Interviewer: The target is a clan AA aspartic protease from unclassified Bacteroidota, possibly just one domain: MKLKSYKIPLEIIEMDGDGYHLLVKCKINKLKNCNLVIDTGASKTVFDKSAIFDFVEIIENDQELHSAGINADFMESYFCNIKNLTIVDFKINNFQSVLIDLTNINELYLKTINKKLTGLIGGDFLMEYNAVIDYKKKILKLSY

The starting nanobody, numbered sequentially like the target: EVQLVESGGGLVQAGGSLRLSCVASGIKELDDFGAWYRQPPGNERDWVATILSSFKAEADSVKGRFTVSRDNAKNTLYLQMNSLEPEDTATYYCWDPIKNIWGQGTLVTVSS

Backbone model:
């Protein structure tokens, strides 16, 4: 089966004392100029609730995933559907993911590298789209 | 069925240290994302620290004193608490944001 390949510019940024971080720009529905960090050490892709909650569809499926001891009024994570996730020219429809409150992580990113973080791409995404990370060419290659 | 279990709480004098642990029960792995929250007596639950794989953040009130970490080999989320003060007295909860599950909590009491 032939896969269509996309070359996404990587921004490689040295964070003081924390090595090199890989960023891509994206659009999340109507929300433009977002940043996603690529983390091969993370198993799951997550998005910042504080940044995108008002722009995505919240999925109500709490009975099988509720913890026994915590009431829903203070739940810190949500399942969501992102109707249109666009990473430069790479487009995904109806991307389901998890929203968690990353406000304090975002404040660290803003202070350290002056970038707003809206999400983290983990191994689930990278495997799904046959990702290749090219540090020399500064490209994330995705195939669909 | 996956449940989170905290341990390591107890009574400690001010200035002391404790290390809290969080493990997932059953055969499933603990996700590599995790957080610690605390609920002081008679108060609301407050955020303490979050780890997202290699990224970490701590609340301002504990920055420099508390460190969140994860040991993948032991499948355990940790909270190292140093220089404890009476204001740190609370029930501490771990949270797996991917599965949206909370532990039952472990009590930390810091005496003066």
């Amino acid at each position: 089966m032939k896969l269509k390949s996309y070359k996404i510019p990587l921004e490689i940024i040295e964070m003081d004392g924390d090595g090199y971080h890989l960023l891509v720009k994206c659009k999340i529905n109507k929300l433009k100029n977002c940043n996603l960090v690529i983390d091969t050490g993370a198993s799951k892709t997550v998005f910042d609730k504080s940044a995108i909650f008002d722009f995505v569809e919240i999925i109500e499926n709490d009975q099988e995933l509720h913890s026994a001891g915590i009431n829903a009024d203070f739940m810190e994570s949500y399942f969501c559907n992102i109707k249109n996730l666009t990473i430069v020219d790479f487009k995904i429809n109806n991307f389901q993911s998890v929203l968690i409150d990353l406000t304090n992580i975002n404040e660290l990113y803003l202070k350290t590298i002056n970038k707003k973080l809206t999400g983290l791409i983990g191994g689930d995404f990278l495997m799904e789209y046959n990702a290749v990370i090219d540090y020399k060419k500064k490209i994330l290659k995705l195939s669909y | 069925e996956v449940q989170l279990v905290e341990s390591g709480g107890g009574l400690v004098q001010a200035g002391g240290s404790l290390r809290l642990s969080c493990v997932a029960s059953g055969i499933k792995e603990l996700d590599d994302f995790g957080a610690w929250y605390r609920q002081p007596p008679g108060n609301e639950r407050d955020w303490v620290a979050t780890i997202l794989s290699s990224f970490k953040a701590e609340a301002d009130s504990v920055k420099g004193r508390f460190t969140v970490s994860r040991d993948n080999a032991k499948n355990t989320l940790y909270l190292q608490m140093n220089s404890l003060e009476p204001e740190d007295t609370a029930t501490y909860y771990c949270w797996d944001p991917i599965k949206n599950i909370w532990g039952q909590g472990t009590l930390v009491t810091v005496s003066s």

Designer: Every structure and outcome here is a model prediction rather than a measurement.

Interviewer: What does F55M/A57G/I98T/N100S do to the nanobody?

Designer: It brings a large predicted loss. In the parent, CDR2's F55 lies against target H21, V37, Y109 and L120, while A57 grazes target N104. In CDR3, I98 touches target K44 and N100 hydrogen-bonds to target S77. The variant has no reliable pose, so blame cannot be assigned.

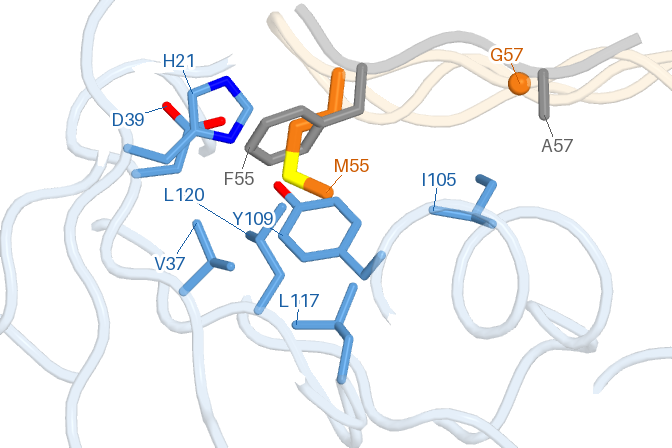
F55M and A57G near target H21, V37, Y109 and L120, with old side chains gray, new ones orange and target residues blue. Each close-up shows one of several predicted models, with close polar atoms joined by dashes; the discussion ignores those that don't recur across predictions.

Interviewer: And D32S/L52T/K56E/P97A?

Designer: It scores far below the parent. CDR1's D32 normally hydrogen-bonds to target S43, L52 meets target L102 and I105, and P97 rests on target I100. K56 has no steady partner. Shortening the contacting side chains may weaken several sites at once, but the new placement is uncertain.

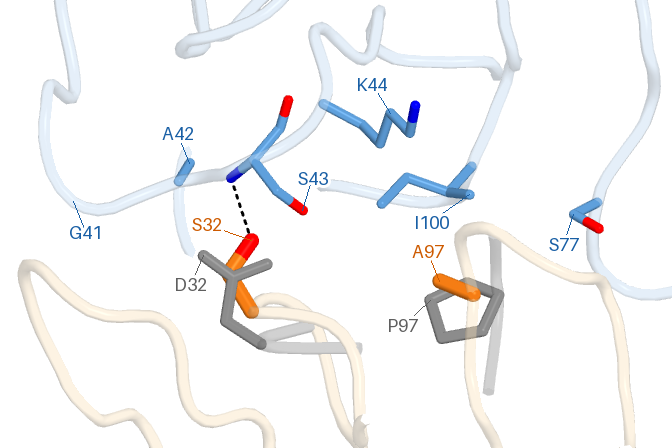
D32S and P97A near target S43, S77 and I100.

Interviewer: How about F33V/L52P/F55L/W95L?

Designer: Predicted affinity falls, and no dependable pose emerges. Three aromatics go together, including F33, which covers target A42, K44 and V46, and W95, which lies against target E76, S77 and I100. Proline could also distort CDR2.

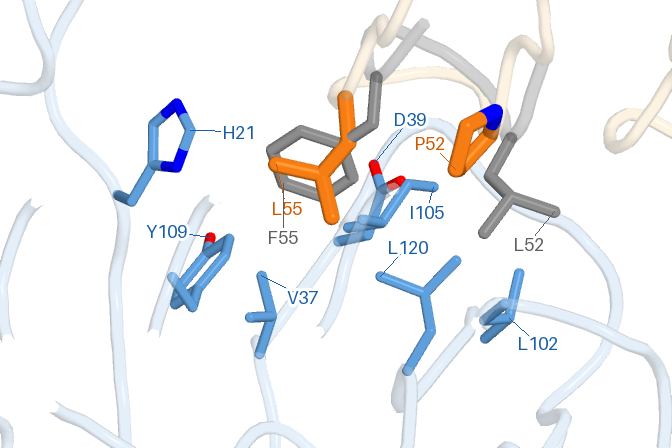
F55L and L52P near target V37, L102, I105 and Y109.

Interviewer: What about N100K alone?

Designer: The predicted effect is negative. The parent's asparagine touches target M75 and hydrogen-bonds to target S77. Lysine may fit poorly in this particular loop, though its contacts cannot be placed.

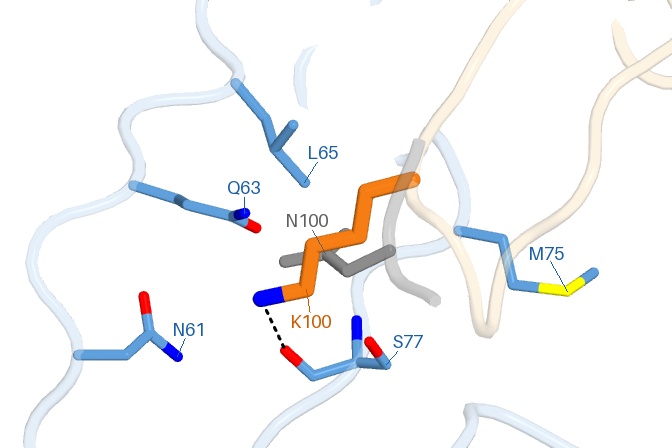
N100K near target M75 and S77.

Interviewer: And K56L/I98L?

Designer: This variant is predicted to bind more tightly and becomes the parent. Position 56 stays without a steady contact, and L98 meets target K44 as isoleucine does. Elsewhere, the binder's F33 gains target I100 while L52 loses target L102. These small shifts do not clearly explain the gain.

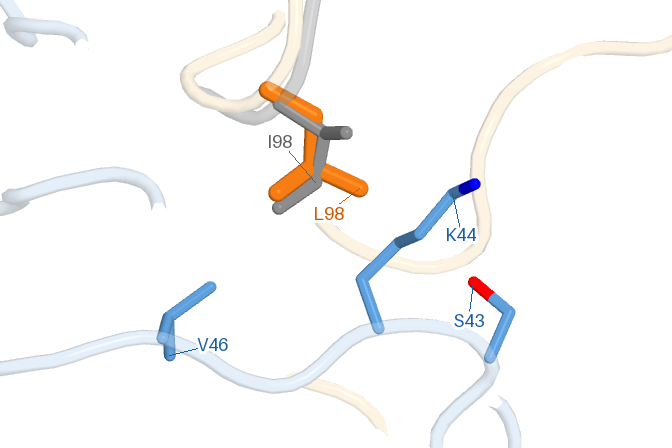
I98L near target S43, K44 and V46.

Interviewer: What happens with L52V/S54H/N100D/I101V?

Designer: Predicted affinity falls sharply, leaving no trustworthy pose. In the parent, L52 touches target I105, S54 hydrogen-bonds to target D39, N100 bonds to target S77's backbone, and I101 lacks a steady partner. Histidine might crowd D39, but that change is not isolated.

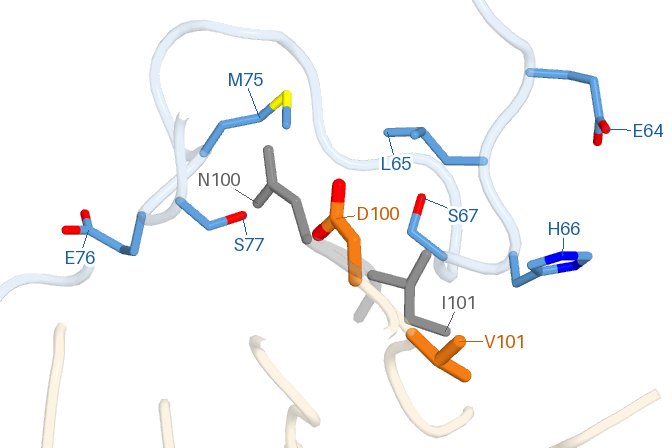
N100D and I101V near target M75, E76 and S77.

Interviewer: And F33V/P97L?

Designer: The pair scores well below the parent. F33 spans target A42, V46 and I100, a reach valine probably lacks. P97 touches target I100 and makes a backbone hydrogen bond to target S77. With the new pose unresolved, either change could be responsible.

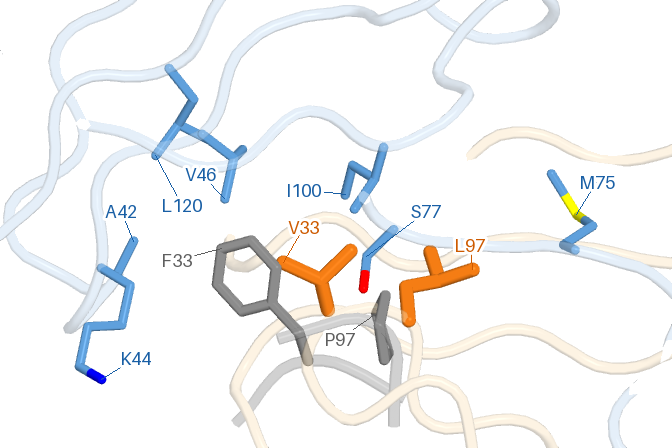
F33V and P97L near target A42, V46, S77 and I100.

Interviewer: What does S53G do?

Designer: It gives a predicted gain and is carried forward. Serine hydrogen-bonds to target D39 and the backbones of target G41 and A42. Glycine only brushes them, while the binder's D32 picks up A42. Perhaps extra room or backbone freedom in CDR2 is worth more than those bonds.

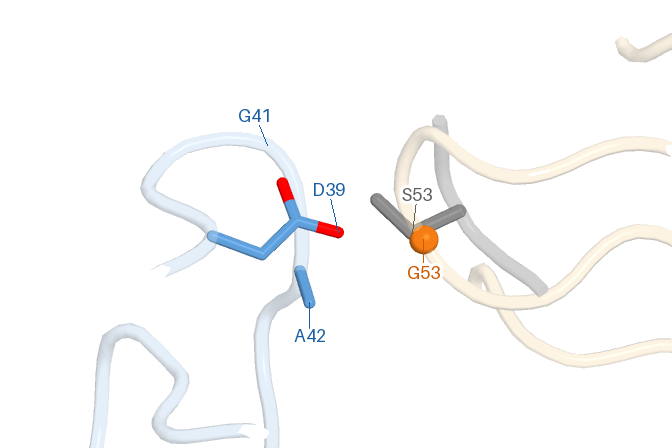
S53G near target D39, G41 and A42.

Interviewer: And G53Y?

Designer: That is predicted to bind much more weakly. No convincing pose forms, but glycine's position beside target D39, G41 and A42 suggests too little space for a ring.

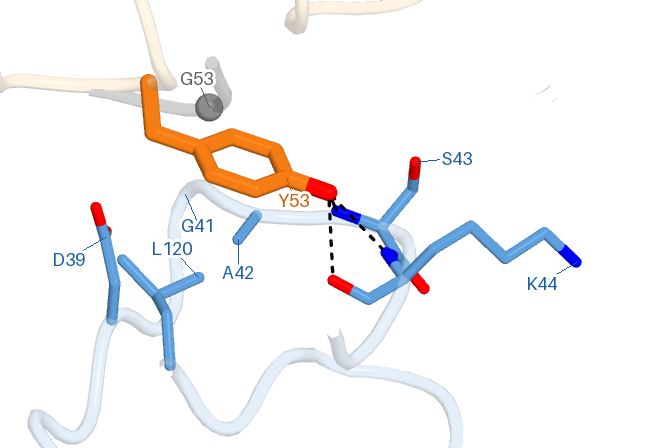
G53Y near target D39, G41 and A42.

Interviewer: How does D32I/F55H/A57H/L98N fare?

Designer: The predicted loss is large. Isoleucine cannot make D32's side-chain hydrogen bonds to target S43. More polar residues replace F55, on the largely hydrophobic patch around target I105 and L120, and L98, against target K44. Position 57 grows beside target N104. Any could matter, since the placement is unclear.

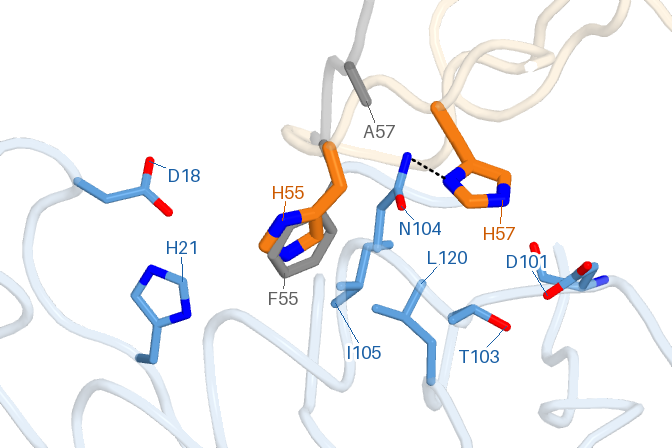
F55H and A57H near target H21, N104, I105 and L120.

Interviewer: What about L52V by itself?

Designer: Predicted affinity is essentially unchanged, so the parent stays. Leucine touches target L102, while valine meets target I100, L102 and I105. Either aliphatic side chain seems to suit this nonpolar patch.

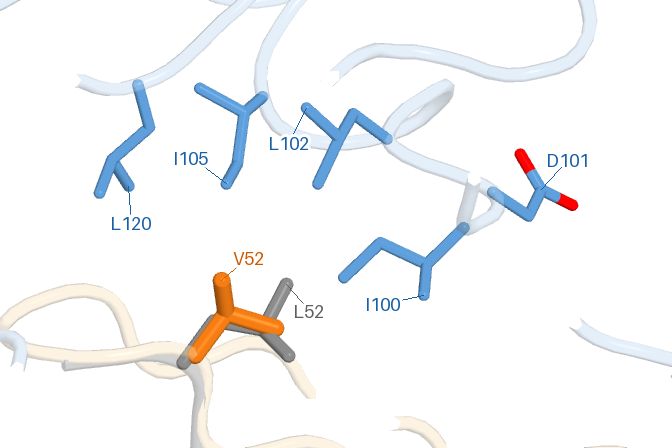
L52V near target I100, L102 and I105.

Interviewer: And L52V/F55L/P97I/N100K?

Designer: It scores above the parent and replaces it. V52 moves onto target I100, and L55 keeps only target I105 and L120 from phenylalanine's broader footprint. I97 retains proline's contacts and adds target M75, whose flexible nonpolar side chain suits isoleucine. K100 turns a glancing contact into packing on target L65 and S77, with a hydrogen bond to S77's backbone. Around target M75, the binder's T50 gains contact, W102 loses it and Y37 switches to a hydrogen bond. No single change earns the credit, and N100K's earlier loss suggests that its surroundings matter.

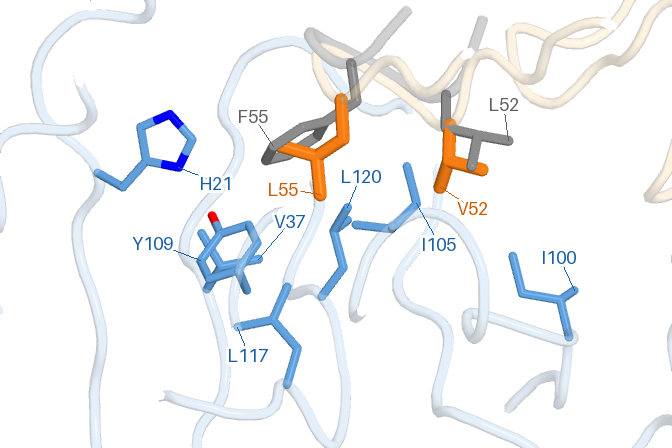
F55L and L52V near target I100, I105 and L120.

Interviewer: What comes of D31V/G34M/S54T/E58Y?

Designer: Predicted affinity rises, making this the parent. Of the four positions, only 54 steadily contacts the target. Threonine keeps serine's hydrogen bonds to target D39 and adds packing against D39 and G41, plausibly through its extra methyl. The binder's framework R70 gains a bond to target G41's backbone, while W95 loses packing on target M75. The other three changes could contribute indirectly.

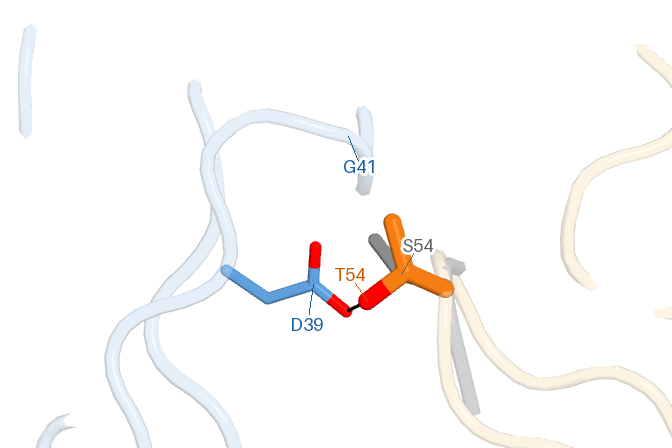
S54T near target D39 and G41.

Interviewer: And L30Y/D32G/G53S/L55I?

Designer: The predicted effect is strongly negative, and the pose shifts. Y30 loses leucine's faint contact with target S43, and G32 loses aspartate's hydrogen bonds there. S53 regains its bonds around target D39, while I55 trades target L120 for H21 and V37. The binder's F33, T50 and V52 each lose a contact too. Losing the grip on S43 may contribute, and serine at 53 already scores below glycine in an earlier parent.

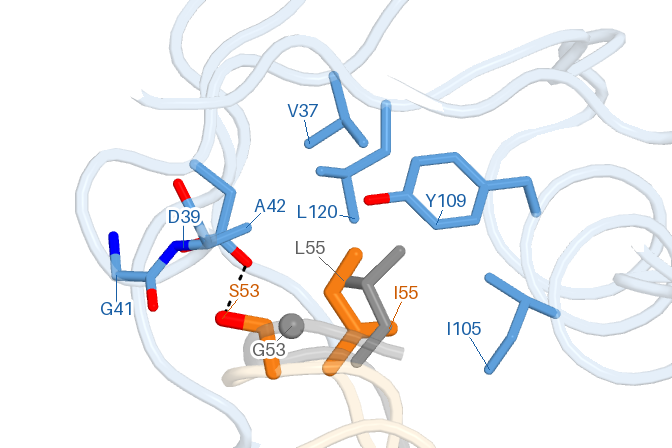
L55I and G53S near target D39, G41, I105 and L120.

Interviewer: What about A57I?

Designer: It is predicted to bind more weakly, so the parent stays. Both residues touch target N104 and I105. The contacts do not explain the loss, though a branched side chain may crowd that helix.

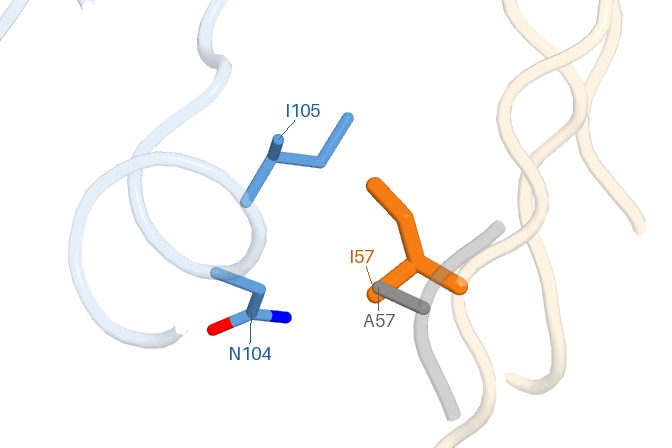
A57I near target N104 and I105.

Interviewer: Which design comes out best overall?

Designer: The one combining K56L/I98L, S53G, L52V/F55L/P97I/N100K and D31V/G34M/S54T/E58Y. It scores far above the start and has a confidently predicted interface.

Its sequence is: EVQLVESGGGLVQAGGSLRLSCVASGIKELVDFMAWYRQPPGNERDWVATIVGTLLAYADSVKGRFTVSRDNAKNTLYLQMNSLEPEDTATYYCWDILKKIWGQGTLVTVSS

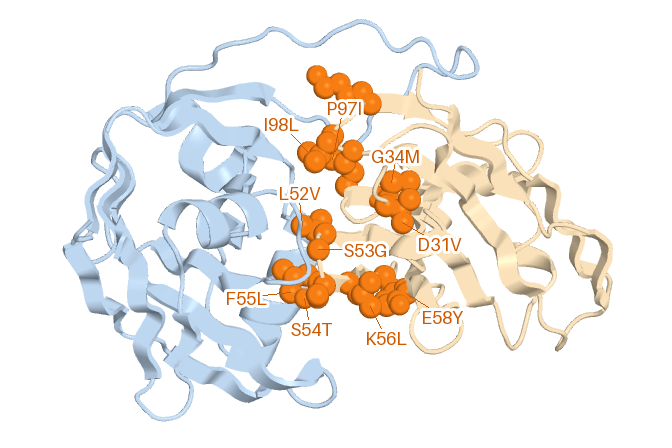
The final complex, with the target pale blue, the binder pale orange and side chains differing from the start as orange spheres.

Interviewer: What does this target want from a binder?

Designer: The predictions favor polar contacts along target D39 to S43, flanked by nonpolar packing. On the binder, that means aspartate at 32 for target S43, threonine at 54 for target D39, and glycine at 53.

For packing, they favor keeping F33 over target A42, K44, V46 and I100, with aliphatic residues at 52 and 55 for target I100, L102, I105 and L120. In CDR3, I97 covers target M75 and I100, L98 meets target K44, and both I97 and K100 hydrogen-bond to target S77. The binder's aromatic Y37, W95 and W102 gather around target F74. Most of these preferences come from grouped changes or retained residues, so they are tentative.

The single changes argue against bulk at 53, isoleucine in place of alanine at 57, and lysine at 100 introduced alone into the starting design. Every variant replacing D32 or F33 also scores below its parent, though always alongside other changes.